Editing a nanobody against mitochondrial ribosomal protein S7

The target, S7 from Sinocyclocheilus grahami: MKRKQVEKYHRSPAAKRLEIECNPYTIFQQALENCKPIIGLASVQKGGKSYQVPVPLTDNRRRFLAMKWLITECRDNKHRRTHMYEKLSQELLAAFANEGNVVKRKHDLHKMAEANRAYAHYRWW

The starting nanobody: QVQLVESGGGLVQAGDSLRLSCAASGRSLIVLSDGWFRQALGKEREFVAVIVSSDGRTYYTDSVKGRFTISRDNAKNTVYLQMNSLKPEDTAVYYCARRAVDEDSDSDQYEATDYWGQGTQVTVSS

Backbone model:
């Protein structure tokens, strides 16, 4: 029964998942979790060049980045910020559905970290 | 602040073993790698060994391969260099080093900083 509910939940359109979940704190918590990156990047200097290497993130750092990205995405408004509340609601609902600009930013970060995996071995020699 | 302190150096005879320790203290950092370097009198500092934090991979300079082993104890925040079959050519001041990032940054990505210890003398007599 629990497994069938999870499978149905994963197969449902985002609108159906939102319809099932009415608790705004649960919606926010799931949206935030979907925005949290697993791995980050660090800039390392060698021979006058800068390399971006993957670095594991702490839970606090993962939360900080997700929150920062949600805020900065809402502030990046080319038509002024007269609708900041609506923009935040839109980003949170998109993130709850595992979509939207912040989730895309997370995935782009993970792609760069994977591409730079080889640089994690660069050393001081 | 962040501090690296080496210990375990001393005077030994050729063929002996010695274990160096590097204890890290101060504010919490995300460690990328830890390493050992050495500087013999009148020579430039040279790379000895490194351990990568993400996967535990190790690398050694050719002259110490098979004799030296770098390891890390995360619980003690300490890095070790086990030096076996010591030779007079291993005589040097040994420095530990840490490449790490500060977790408490407002930016989207980190900037790595290298931290160095003060060094410990290892002298190998014939």
């Amino acid at each position: 029964m629990k497994r069938k509910q999870v499978e149905k939940y994963h197969r449902s359109p985002a609108a159906k998942r939102l319809e099932i979940e009415c608790n705004p704190y649960t919606i926010f918590q799931q949206a935030l979790e979907n925005c949290k990156p697993i791995i980050g990047l660090a800039s390392v200097q060698k021979g006058g060049k800068s390399y971006q290497v993957p670095v594991p993130l702490t839970d606090n750092r993962r939360r900080f980045l997700a929150m920062k990205w949600l805020i900065t995405e809402c502030r990046d408004n080319k038509h002024r910020r007269t609708h900041m509340y609506e923009k935040l609601s839109q980003e949170l609902l998109a993130a709850f559905a595992n979509e939207g600009n912040v989730v895309k930013r997370k995935h782009d970060l993970h792609k760069m970290a994977e591409a730079n995996r080889a640089y994690a071995h660069y050393r001081w020699w | 602040q962040v501090q690296l302190v080496e210990s375990g150096g001393g005077l030994v005879q050729a063929g002996d073993s010695l274990r160096l320790s590097c204890a890290a203290s101060g504010r919490s950092l995300i460690v990328l790698s830890d390493g050992w370097f050495r500087q013999a009198l009148g020579k430039e500092r040279e790379f000895v060994a490194v351990i990568v934090s993400s996967d535990g991979r190790t690398y050694y300079t050719d002259s110490v391969k098979g004799r030296f082993t770098i390891s890390r104890d995360n619980a003690k925040n300490t890095v070790y260099l086990q030096m076996n079959s010591l030779k007079p050519e291993d005589t040097a001041v040994y420095y530990c080093a840490r490449r790490a990032v500060d977790e408490d940054s407002d930016s989207d990505q980190y900037e790595a900083t290298d931290y160095w210890g003060q060094g410990t003398q290892v002298t190998v007599s014939s």

The site took in target strands around Leu41 to Val55, helices carrying Arg61, Lys68 and Arg105, and the tail from His121 to Trp125. All structures and binding outcomes here were computed, and none was measured. Numbering is sequential along each chain, with no antibody scheme. Every edit was to the binder, and "the parent" means the best design up to that point.

Swap in Leu32 to Trp, Ser105 to Met and Asp108 to Tyr, and the first mutant ended up a weaker predicted binder. It could not be placed reliably. In the parent, CDR1's Leu32 lay against target Val55, while in CDR3 Ser105 made a backbone hydrogen bond to target Arg61 and Asp108 formed salt bridges with target Lys68 and Arg105. Added bulk or lost charge could each be responsible.

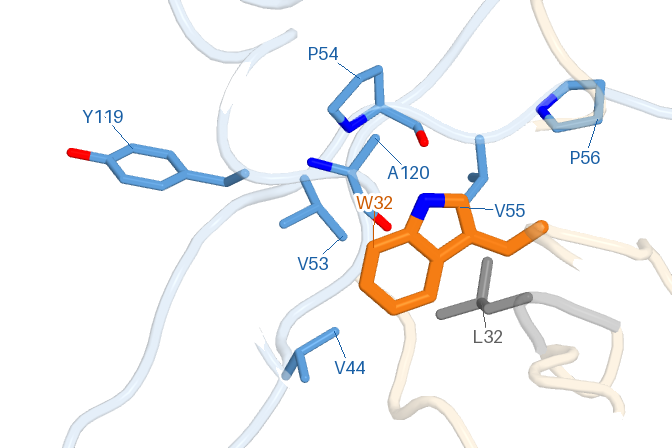
Leu32 to Trp near target Val53 and Val55, with the old side chain gray, the new one orange and target residues blue. Only one of the repeated predictions is pictured each time, with dashes for its possible hydrogen bonds; the text counts only contacts that most of the models share.

With Glu103 to His, Ser107 to Trp and Asp114 to Glu, all in CDR3, predicted binding suffered. Glu103 had hydrogen-bonded to target Thr58, Ser107 through backbone to target Arg61, and Asp114 to target Trp124. No dependable structure emerged, so I could only suspect that these polar contacts were disturbed.

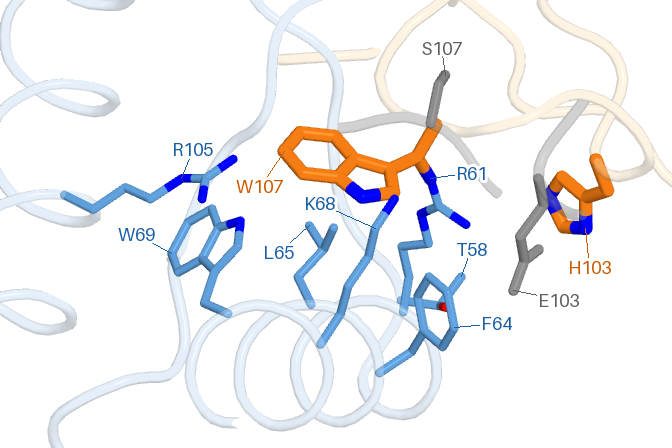
Ser107 to Trp and Glu103 to His, with target Thr58, Arg61 and Lys68.

The computed outcome of Asp34 to Gly with Asp108 to Asn was a loss, and the binding mode was uncertain. CDR1's Asp34 had only grazed target Trp124. Asn keeps roughly the shape of Asp108 without its charge, which points toward the salt bridges, although glycine could also have loosened CDR1.

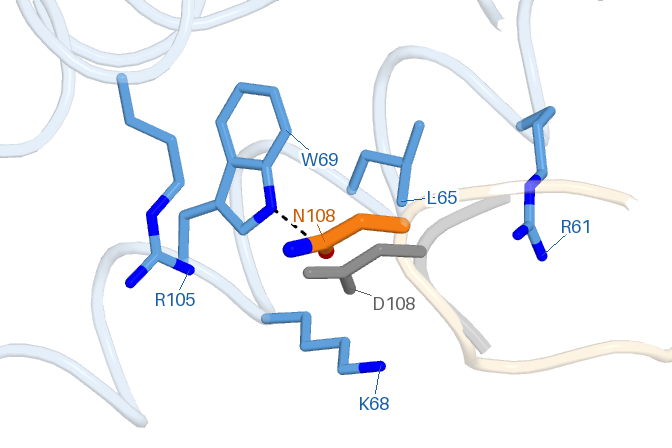
Asp108 to Asn, with target Lys68, Trp69 and Arg105.

Tyr59 to Arg, in CDR2, was expected to leave the complex about as strong as before. Tyrosine had rested on target His121, whereas arginine touched and hydrogen-bonded to both His121 and Tyr122. Binder Asp114 lost its bond to target Trp124, perhaps cancelling the benefit. The parent stayed.

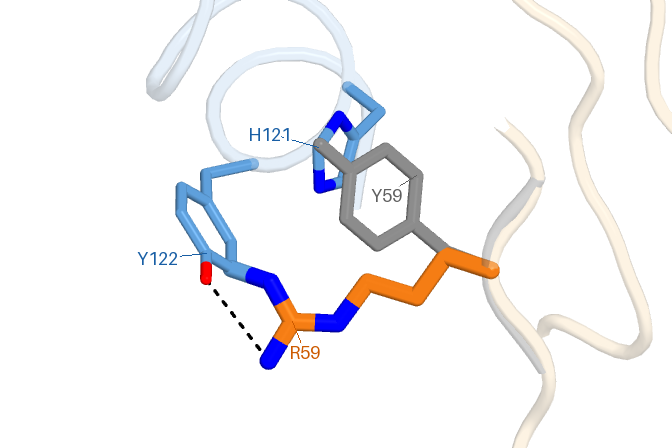
Tyr59 to Arg beside target His121 and Tyr122, with the old binder laid onto the new pose.

The way I saw it, Glu111 to Lys was a non-event for predicted binding. Either side chain at this CDR3 position merely brushed target Ser43, which may be why reversing the charge was tolerated. The edit was not kept.

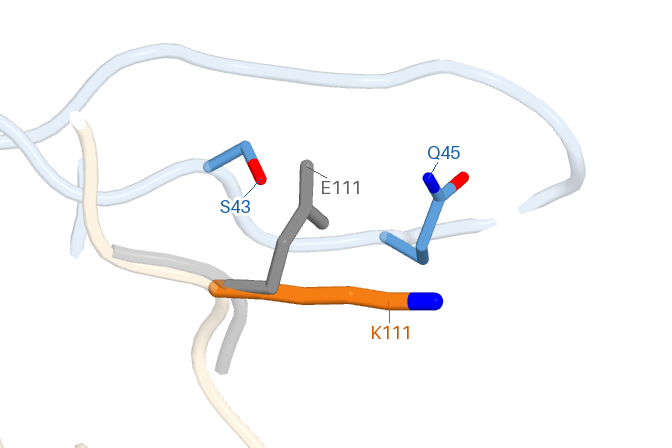
Glu111 to Lys, with target Ser43 and Gln45.

Put in Gln109 to Ile and the mutant came out a stronger predicted binder. This CDR3 glutamine had touched target Leu41 and hydrogen-bonded to Gln52. Isoleucine gave up the bond but covered both Leu41 and Ala42, and neighbouring Asp108 gained a hydrogen bond to target Trp69. A branched hydrophobic side chain seemed to suit this nonpolar stretch of strand. This became the parent.

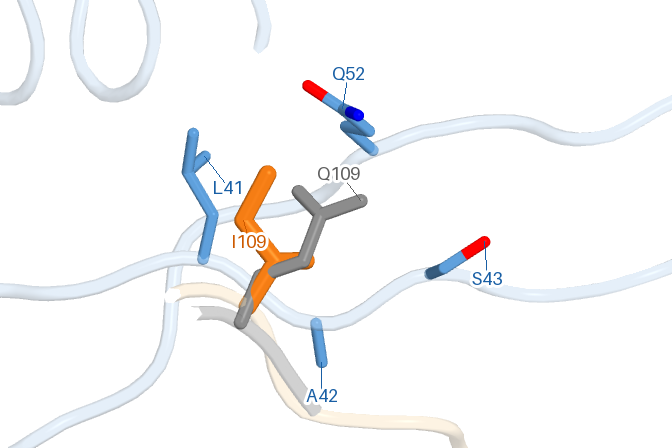
Gln109 to Ile, with target Leu41, Ala42, Ser43 and Gln52.

On the matter of Arg99 to Leu with Asp108 to Trp, predicted binding suffered badly, and no trustworthy complex was obtained. CDR3's Arg99 had lain against target Val44 and Trp124, and Asp108 had engaged target Lys68, Arg105 and Trp69. Tryptophan cannot form salt bridges, though the shorter side chain at 99 may also have hurt.

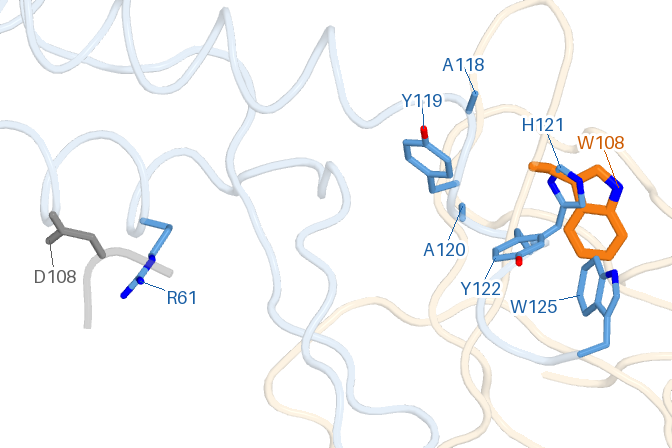
Asp108 to Trp, with the mutant laid onto the parent's pose and target Arg61, Tyr119 and His121 among the residues drawn.

The outcome of Arg57 to Tyr with Tyr110 to Val was a predicted improvement. In this parent, CDR2's Arg57 scarcely reached target Arg117, while the new tyrosine settled against His121. In CDR3, valine kept a backbone bond to target Ser43 but lost the one to Leu41, along with tyrosine's contacts with Ala42, Val55 and Arg61. Binder Ile30 now reached target Arg61, and binder Asp55 bonded to His121. Removing a large ring may have let other loops close in, but neither edit was tested alone. Both were carried forward.

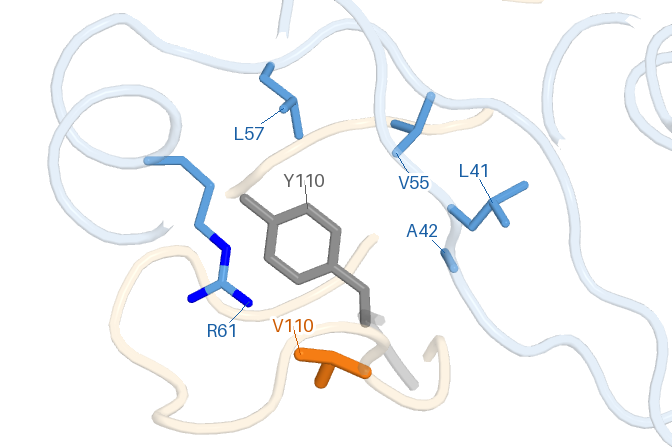
Tyr110 to Val, with target Leu41, Ala42, Val55 and Arg61.

Ile109 to Val with Ala112 to Pro was expected to weaken the complex greatly. Valine retained isoleucine's contacts with target Leu41, Ala42 and Ser43. Proline still touched Ser43, but Ala112's backbone-to-backbone hydrogen bond with it was gone. Proline has no amide hydrogen to donate, making it my main suspect, though the pair was not separated.

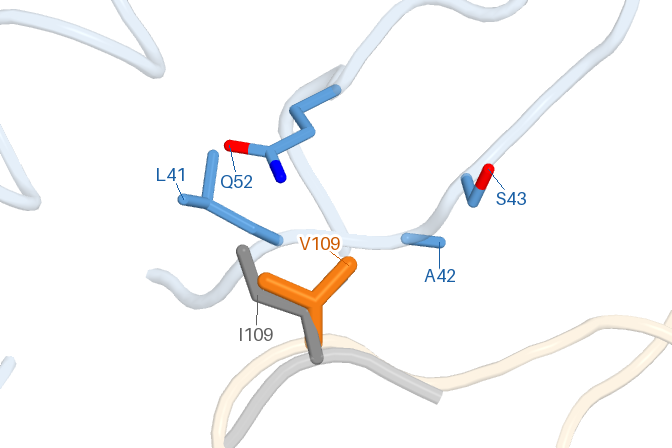
Ile109 to Val, with target Leu41, Ala42, Ser43 and Gln52.

As I read it, Tyr59 to Arg, Ser105 to Asp and Val110 to Pro together were a gain for predicted binding. Asp105 kept the backbone bond to target Arg61 and added negative charge near it. Pro110 kept the bond to target Ser43, presumably through its carbonyl, and may have stiffened the loop. Arg59 lost tyrosine's hydrogen bond to target Arg123 and contact with Trp125, and sat close to Arg123's like charge. It had also been neutral alone on an earlier parent, so I would hesitate to credit it. All three entered the new parent.

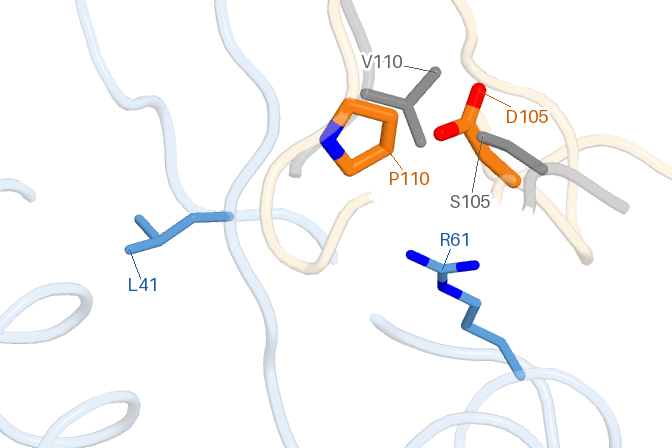
Val110 to Pro and Ser105 to Asp, with target Leu41 and Arg61.

Swap in Asp55 to Leu and the result was a weaker predicted binder. This CDR2 aspartate had hydrogen-bonded to target His121. Leucine touched Ala120 and His121 but could not make that bond, and binder Val52 lost contact with both. A polar partner for the histidine apparently mattered more than extra hydrophobic surface here.

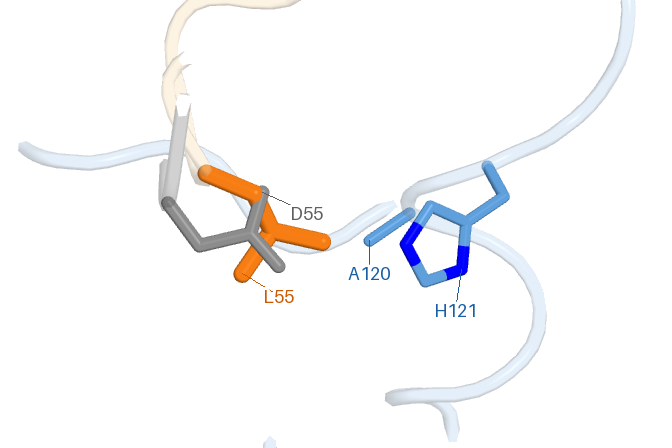
Asp55 to Leu, with target Ala120 and His121.

For Ile30 to Asp, computed binding fell sharply. This CDR1 isoleucine had nestled among target Val55, Leu57, Thr58 and Arg61. Aspartate found no lasting contact, the binder shifted, and Leu32 came away from target Ala42, Val53 and Val55. Despite the nearby arginine, this patch seemed to need a hydrophobic anchor.

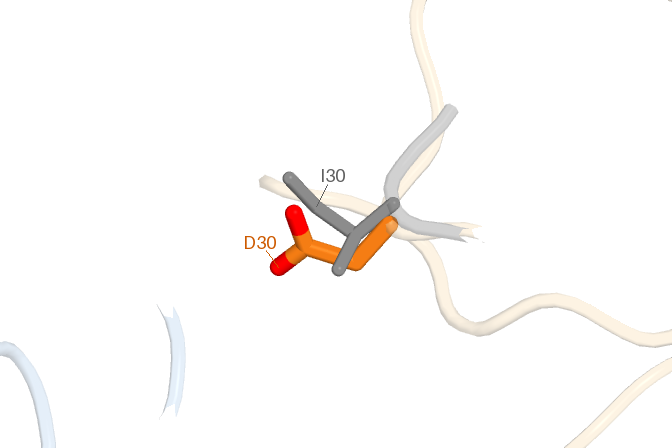
Ile30 to Asp, with the old binder laid onto the new pose and no target residue near enough to draw.

The predicted outcome of Ser33 to Lys with Tyr57 to Phe was essentially no change. CDR1's Ser33 had hardly met target Trp125, whereas lysine lay on Trp124 and bonded to the backbone of Tyr122. Phe57 rested on target His121 as tyrosine had, suggesting the hydroxyl was dispensable. The new contacts brought no net benefit, and the parent stayed.

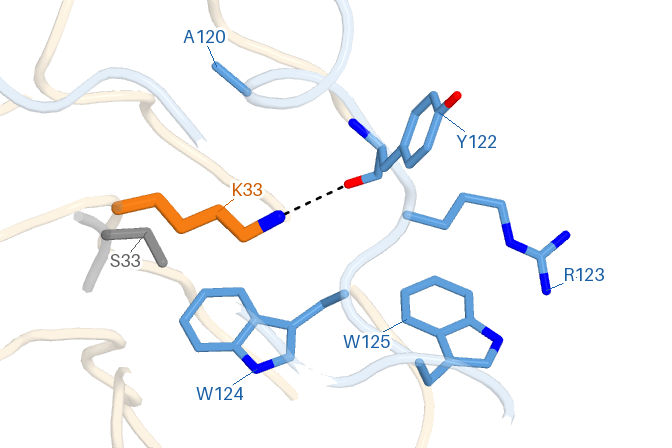
Ser33 to Lys, with target Tyr122, Trp124 and Trp125.

Ser33 to Asp with Asp114 to Gly was expected to leave binding much as it was. Asp114 had touched and hydrogen-bonded to target Trp125 in this parent. Glycine let go, but Asp33 picked up a hydrogen bond to the same tryptophan, possibly compensating. Neither edit was kept.

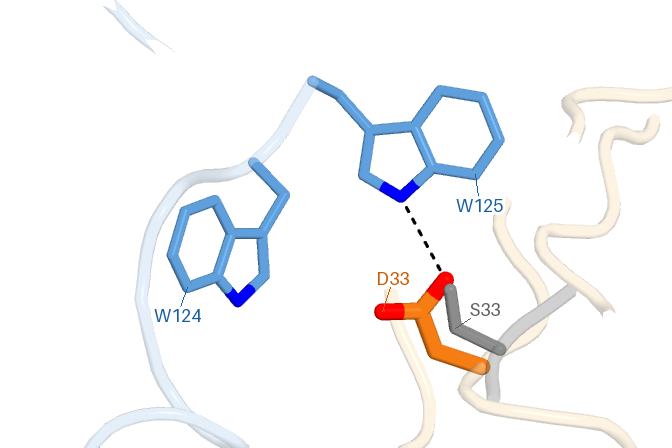
Ser33 to Asp, with target Trp124 and Trp125.

To my eye, Ser54 to Pro in CDR2 was a wash for predicted binding. Serine had skimmed target Pro56 and Ala120, and proline sat against Pro56. Binder Leu32 and Ser33 gained contacts with the target's tail while Ile30 lost some of its own, which looked like an even trade. The parent stood.

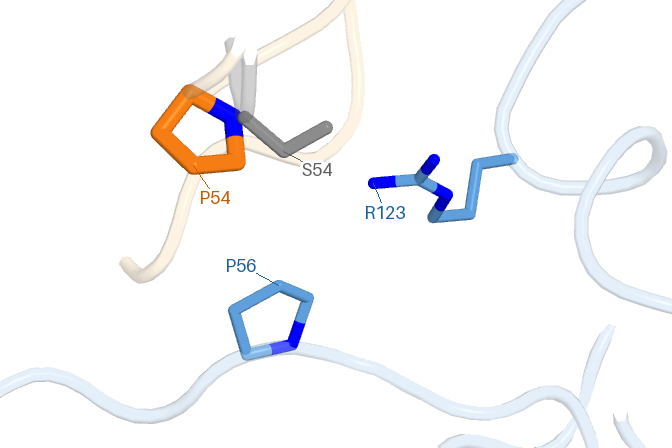
Ser54 to Pro near target Pro56 and Arg123, with the old binder laid onto the new pose.

The best design overall carried Tyr57, Arg59, Asp105, Ile109 and Pro110. It was predicted to bind far better than the start, with a confidently modelled interface.

Its sequence: QVQLVESGGGLVQAGDSLRLSCAASGRSLIVLSDGWFRQALGKEREFVAVIVSSDGYTRYTDSVKGRFTISRDNAKNTVYLQMNSLKPEDTAVYYCARRAVDEDDDSDIPEATDYWGQGTQVTVSS

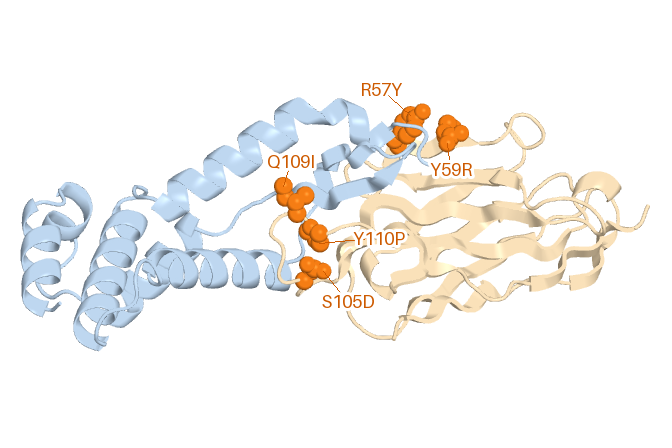
The final complex, with the target pale blue, the binder pale orange and side chains that differ from the start as orange spheres.

For this target, the predictions favored hydrophobic binder residues at 30, against target Val55 and Leu57, and at 109, against target Leu41 and Ala42. They favored CDR3 backbone bonds to target Ser43 from positions 110 and 112, with proline accommodated at 110 but suspect at 112. Around target His121, they favored a hydrogen-bonding Asp55 and an aromatic ring at 57, the latter never tested alone.

The target's basic helical face appeared to want an acidic partner. Every mutant lacking Asp108, which paired with target Lys68 and Arg105, was predicted to do worse, although each carried other edits too. Binder positions 33, 54, 59 and 111 looked tolerant of the changes tried. On these predictions, I would avoid an acid at 30, a hydrophobic replacement for Asp55, removing the charge at 108, or interrupting the backbone pairing at 112.